Q: The target is a bis(5'-nucleosyl)-tetraphosphatase [asymmetrical]-like protein from Eumetazoa.

Target sequence: MGREGPNKAAGFVIFRRHGENKEISFLMLQSSKNNLNWTPPKGHVERGELDMEAAYRETEEEAGLTEKQFRVYPNFLAVLEYSFKGKPKTVVYWLAELNDSNAKVRLSHEHIDYKWLSCEEACTKSGYADMQKVLRNSVTFIESLGDEG

Starting minibinder, the initial template: QSLRDLAREASRLARERARDNPPAGADRAFMPIVLDLPAGAARARADIDQYADRDGEVEERTMILVLEPR

In silico complex, binder last:
């Protein structure tokens, strides 16, 4: 098994259609660390693990949602690249849709809160231009699914 | 696998372009750079947000989005 893998995380931008109007909202988790920032569920990709395997594992660990509870859209891939604490970091996200909009989120100790937020609320909570672009492009993609109908 | 390769290529080309257009002027100047790279049925877009601090150091955050039609 050897050495630590690269500084790469993977996760899902998870949305649901909720309420009478079926409004799109995104799952955002508030970290207990890192200035209490808000991101979708994500975590470190372990050595020998595929990015999507890590995304599923971390989503269950951090939000209590199993792979049976959401549908992944594999043709929507977002990659964020930035420097964190002086080292390069990569975060890979796929888009996913919650199957049952009433599914319960169960946090681990690594997060202190969660919310289902509209795109604009999620953008405000995330506070970073790259994640805001991912969220806004997610809405565009989701809305195009209805057009093809 | 091929979508990840397209993402890497888009990132590389966008950073090459960004090197030729560094931000300048005021503290924490913000300068977005956008590249679209079509490849067959898929498209990759890379958006780089560059910041220059008071010391002239440049920091970047890059978003790469890859979409494949259904």
């Amino acid at each position: 098994m050897g050495r630590e893998g690269p500084n790469k995380a993977a996760g899902f931008v998870i949305f649901r259609r909720h309420g009478e109007n079926k409004e799109i909202s995104f799952l955002m988790l508030q970290s207990s660390k890192n200035n209490l920032n808000w991101t979708p569920p994500k975590g470190h990709v372990e050595r020998g693990e595929l990015d999507m395997e890590a995304a599923y594992r971390e989503t269950e660990e951090e939000a209590g949602l199993t792979e049976k509870q959401f549908r992944v859209y594999p043709n929507f891939l977002a990659v964020l690249e930035y420097s964190f604490k002086g080292k390069p970091k990569t975060v890979v996200y796929w888009l996913a849709e919650l199957n049952d909009s009433n599914a319960k989120v169960r946090l681990s100790h690594e997060h202190i809160d969660y919310k289902w937020l509209s795109c604009e609320e999620a953008c405000t909570k995330s506070g970073y231009a790259d994640m805001q672009k991912v969220l806004r492009n997610s809405v565009t993609f989701i809305e195009s699914l209805g057009d093809e109908g | 696998q091929s979508l990840r390769d397209l993402a890497r290529e888009a990132s590389r080309l966008a950073r090459e372009r960004a090197r030729d257009n560094p931000p300048a002027g005021a503290d924490r100047a913000f300068m977005p750079i956008v590249l679209d790279l079509p490849a067959g049925a898929a498209r990759a877009r890379a958006d780089i947000d560059q910041y220059a601090d008071r010391d002239g150091e440049v920091e970047e955050r890059t978003m790469i989005l890859v979409l494949e039609p259904r």

A: All structures and binding effects here are computational predictions, not experimental measurements.

Q: What do the binder substitutions R4->V, I64->L and L65->E do together?

A: The mutant is predicted to bind far worse. It has no reliable pose, so the cause is uncertain. In the template, helix residue R4 forms a salt bridge with target D51, while on the third strand I64 rests against target V79 and E81, and L65 against target F76 and N137. Putting a charge beside that phenylalanine may be costly.

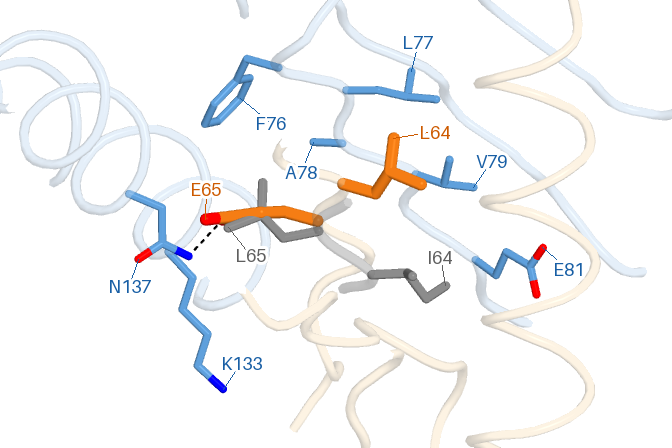
L65->E and I64->L near target F76, V79, E81 and N137, with old side chains gray, new ones orange and target residues blue. Only one of the repeated predictions is pictured each time, with dashes for its possible hydrogen bonds; the text counts only contacts that most of the models share.

Q: What about R4->L, E60->F and L65->I?

A: They are predicted to diminish binding sharply, and the pose shifts. L4 meets target W94 but cannot keep the salt bridge to D51. I65 leaves target F76 for L77, and F60, like the glutamate before it, only grazes the target. No single culprit can be identified.

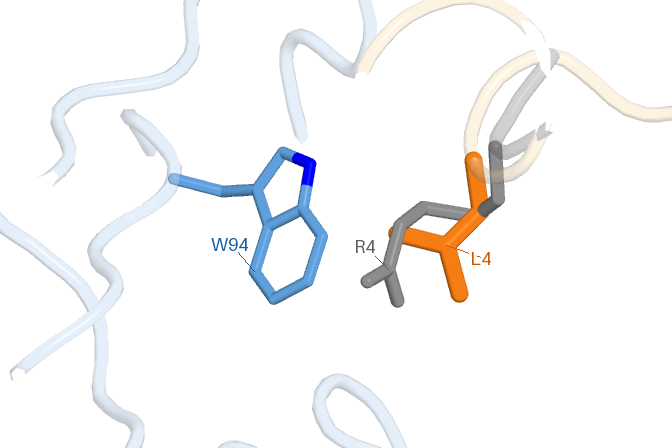
R4->L beside target W94, with the old binder overlaid on the new pose.

Q: And E60->R alone?

A: This mutant is predicted to bind much better and becomes the template. E60 hardly reached the target, whereas R60 lies against target Y82. The third strand also slides by one residue along its partner strand: binder R61 replaces T62 in the backbone hydrogen bond to target E81, and I64 now faces the patch around target F76 and V134. The gain may owe as much to this rearrangement as to the arginine's own contact.

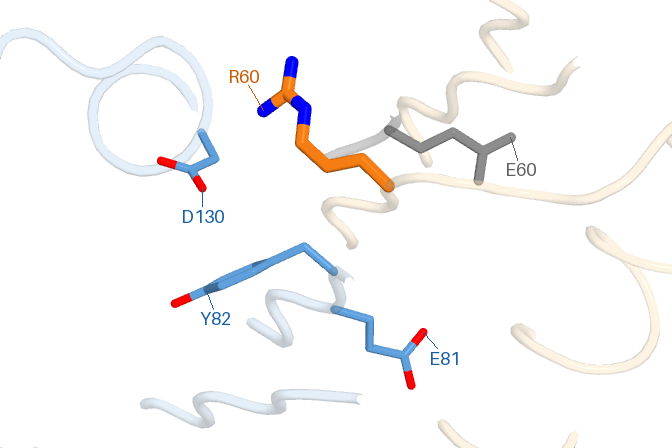
E60->R near target E81, Y82 and D130.

Q: How does I64->W fare?

A: Binding is predicted to be far worse, and no dependable pose emerges. I64 nestles among target F76, A78, K133, V134 and N137, a space probably too tight for tryptophan.

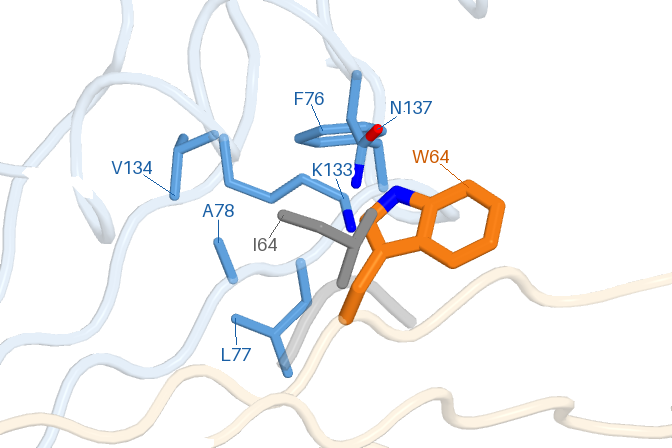
I64->W among target F76, A78, K133, V134 and N137.

Q: What happens with R60->N?

A: It is predicted to diminish binding greatly, leaving the pose uncertain. Short, polar asparagine may fail to replace the arginine's contact with target Y82, on which this template could depend.

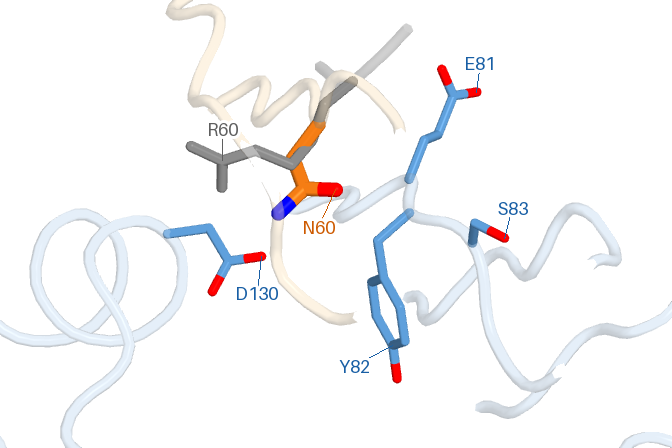
R60->N near target E81, Y82, S83 and D130.

Q: Take R4->Q, A7->F and R61->N together.

A: That combination is predicted to bind much worse. Q4 still touches target D51, and N61 keeps its backbone bond to target E81, but both salt bridges are gone. In the helix, F7 covers target P74 through L77, far more than alanine did, while binder L3 loses its hold on target N75, F76 and L77. The ring may simply displace an existing contact.

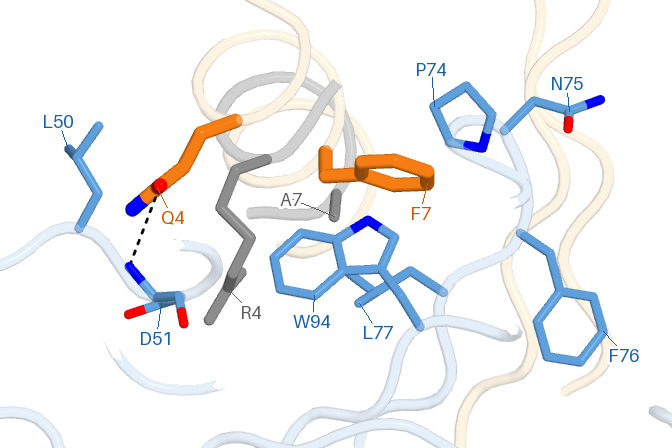
R4->Q and A7->F near target D51 and P74 through L77, with the old binder overlaid on the new pose.

Q: What follows from L3->P, R4->F and L67->F?

A: Together they are predicted to diminish binding markedly. P3 touches target P74 instead of N75, F76 and L77, and proline can disturb a helix. F4 trades the salt bridge with target D51 for contact with M52. F67 meets target N75 as leucine did, so the helix substitutions are the likelier cause.

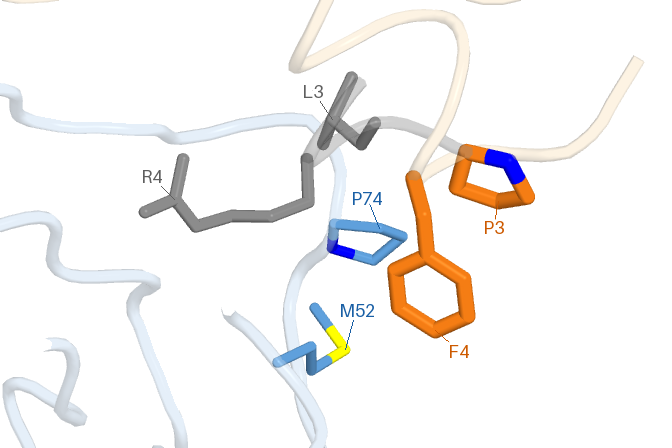
R4->F and L3->P near target M52 and P74, with the old binder overlaid on the new pose.

Q: And R61->S by itself?

A: The prediction is far worse binding. Serine preserves the backbone bond to target E81 but loses the salt bridge. Backbone pairing apparently needs support from the side chain here.

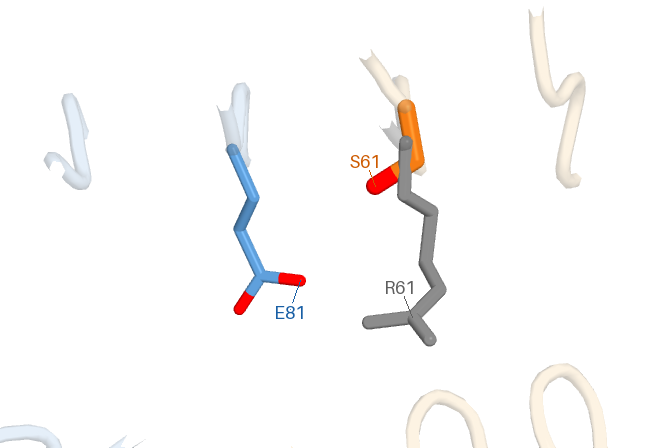
R61->S beside target E81.

Q: How about R4->Y, T62->W and I64->S?

A: This mutant is predicted to bind much worse, with no trustworthy pose. Tyrosine cannot form the salt bridge to target D51, tryptophan may crowd the spot where T62 touches target D130 and K133, and serine offers the target's F76 patch little nonpolar surface. Any of these could contribute.

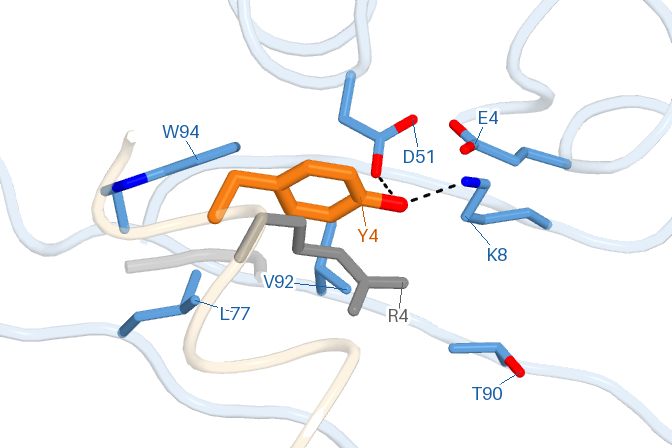
R4->Y near target K8, D51, V92 and W94.

Q: What do S11->K, R61->D and V66->I bring?

A: They are predicted to diminish binding substantially. Helix residue 11 goes from a hydrogen bond to a salt bridge with target E81, but D61 replaces attraction to that same glutamate with a like charge, a plausible liability. I66 touches target F76 and F141 just as valine did.

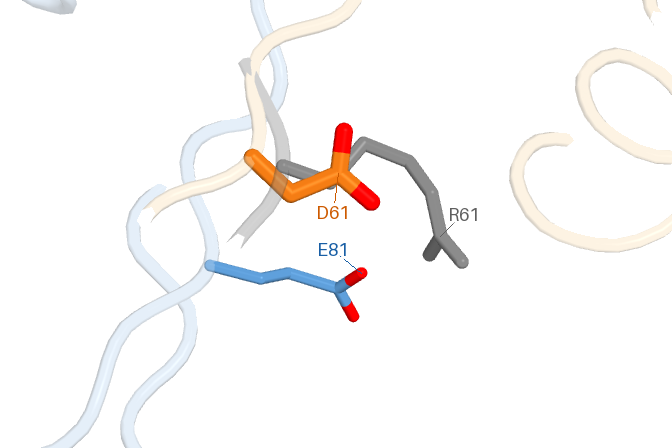
R61->D beside target E81.

Q: And Q50->M, R61->L and I64->V?

A: These are predicted to boost binding, and all three carry forward as the template. L61 gives up the salt bridge but lies against target E81 and retains the backbone bond, so nonpolar packing seems a workable alternative. The smaller V64 keeps target F76, V134 and N137 while releasing A78 and K133. Position 50, on the second strand, has no lasting target contact either way. Elsewhere, binder R15 regains a salt bridge to target E81, and R4 meets target W94. The credit cannot be divided among the substitutions.

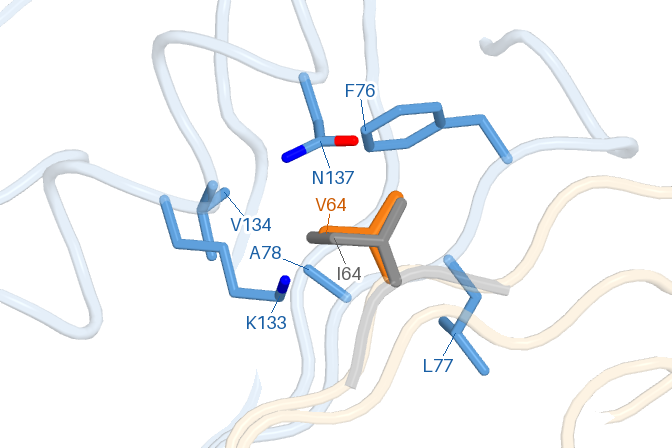
I64->V among target F76, A78, K133, V134 and N137.

Q: Does R15->K make a difference?

A: Predicted binding is about the same, so the template stays. Lysine maintains the salt bridge from the helix to target E81, suggesting that either positive side chain serves.

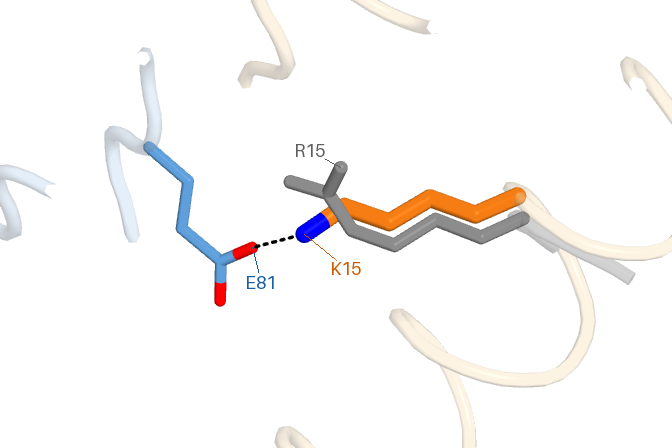
R15->K beside target E81.

Q: What about R8->E, E16->R and R17->A in the helix?

A: The mutant is predicted to bind about as well as the template and is not kept. E8 removes a like charge near target K8 but forms no stable contact. Positions 16 and 17 engage the target neither before nor after.

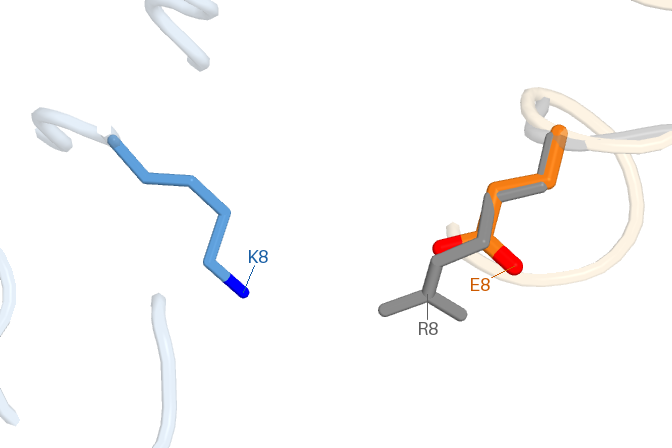
R8->E near target K8.

Q: How do R60->Q, L61->I and L67->V compare?

A: They leave predicted binding essentially unchanged and are not adopted. In this template, R60 lies against target Y82 and forms a salt bridge with D130, both of which Q60 only brushes. I61 and V67 lose side-chain packing but keep their backbone bonds to target E81 and N75. The contacts do not explain why these losses cost so little.

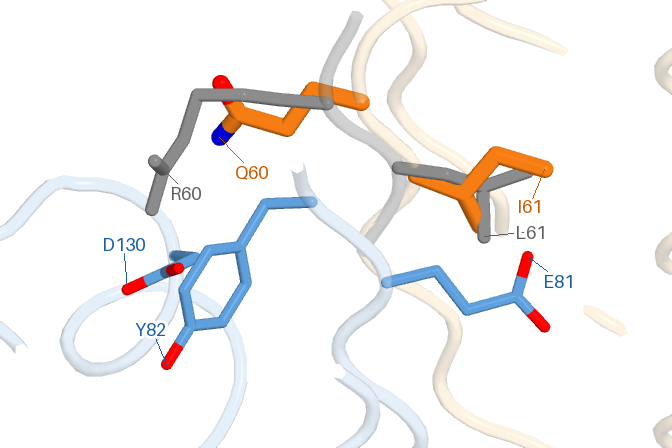
L61->I and R60->Q near target E81, Y82 and D130.

Q: And E59->V?

A: No real change in binding is predicted, and the template stands. At the start of the third strand, either side chain merely skims target E81, Y82 and S83.

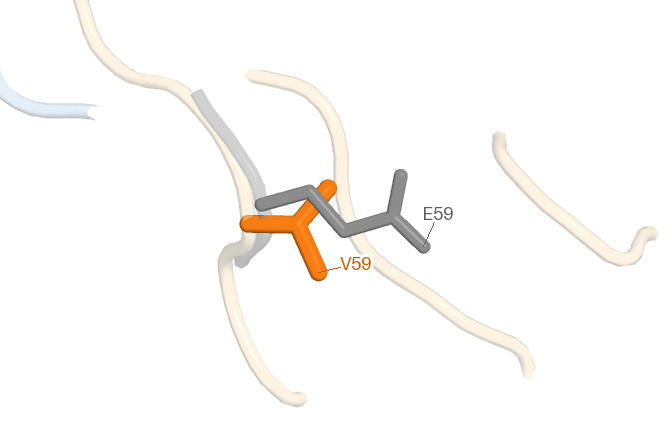
E59->V, with no target residue close enough to be drawn.

Q: What does R60->V do?

A: It is predicted to bind much as the template does, so R60 stays. Valine loses the packing on target Y82 and the salt bridge to D130. The arginine thus seems dispensable here, although asparagine fared badly in the earlier template. Perhaps the intervening substitutions steady the strand, or valine simply suits a strand better than asparagine does.

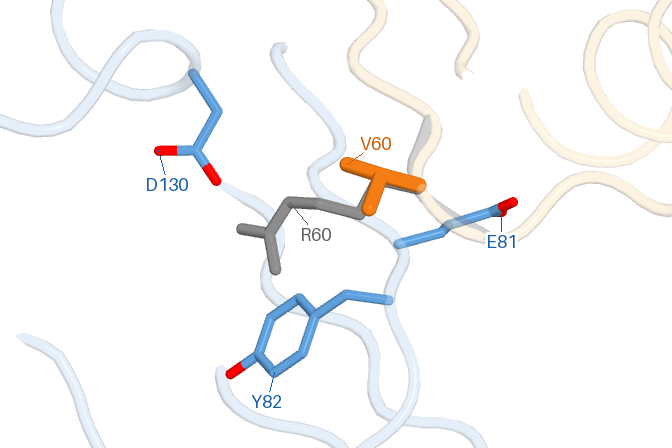
R60->V near target E81, Y82 and D130.

Q: And G25->D?

A: Predicted binding holds steady, and the substitution is not kept. This loop position makes no persistent target contact with either residue.

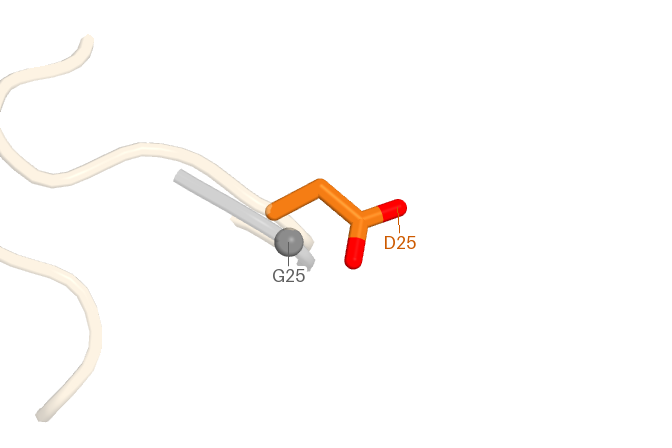
G25->D, with no target residue close enough to be drawn.

Q: Which design is best overall?

A: The template carrying Q50->M, E60->R, R61->L and I64->V, which is predicted to bind far better than the start, with a confidently modelled interface.

Its sequence is: QSLRDLAREASRLARERARDNPPAGADRAFMPIVLDLPAGAARARADIDMYADRDGEVERLTMVLVLEPR

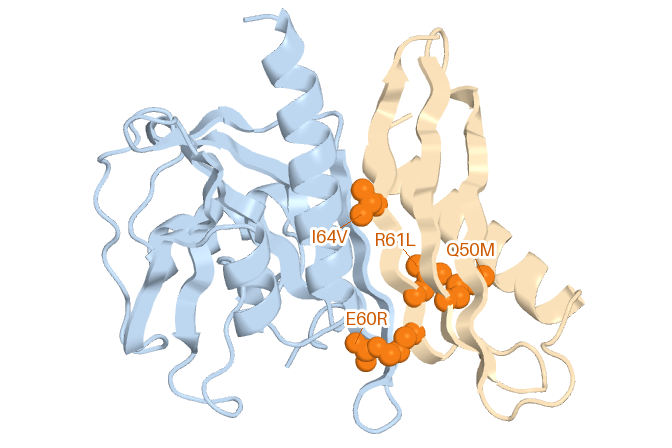
The final complex, with the target pale blue, the binder pale orange and side chains that differ from the start as orange spheres.

Q: What does this target want from a binder?

A: The predictions favor a strand paired with the target's own, with binder positions 61, 63, 65 and 67 bonding to the backbone of target E81, V79, L77 and N75. Compact nonpolar side chains at binder 64 and 66 cover target F76, V134 and F141, and binder L3 adds packing from the helix. Position 61 does well with leucine or isoleucine and can work with arginine. Position 60 favors arginine over the original glutamate, though valine and glutamine are tolerated in the best design.

Around this core, the favored design matches charges: binder R4 with target D51, arginine or lysine at binder 15 with target E81, and binder D47 and D49 with target K133. The predictions argue against tryptophan at 64, serine at 61 and, at least in the earlier template, asparagine at 60. Aspartate at 61 and replacements for R4 also look risky, though they appear only alongside other substitutions.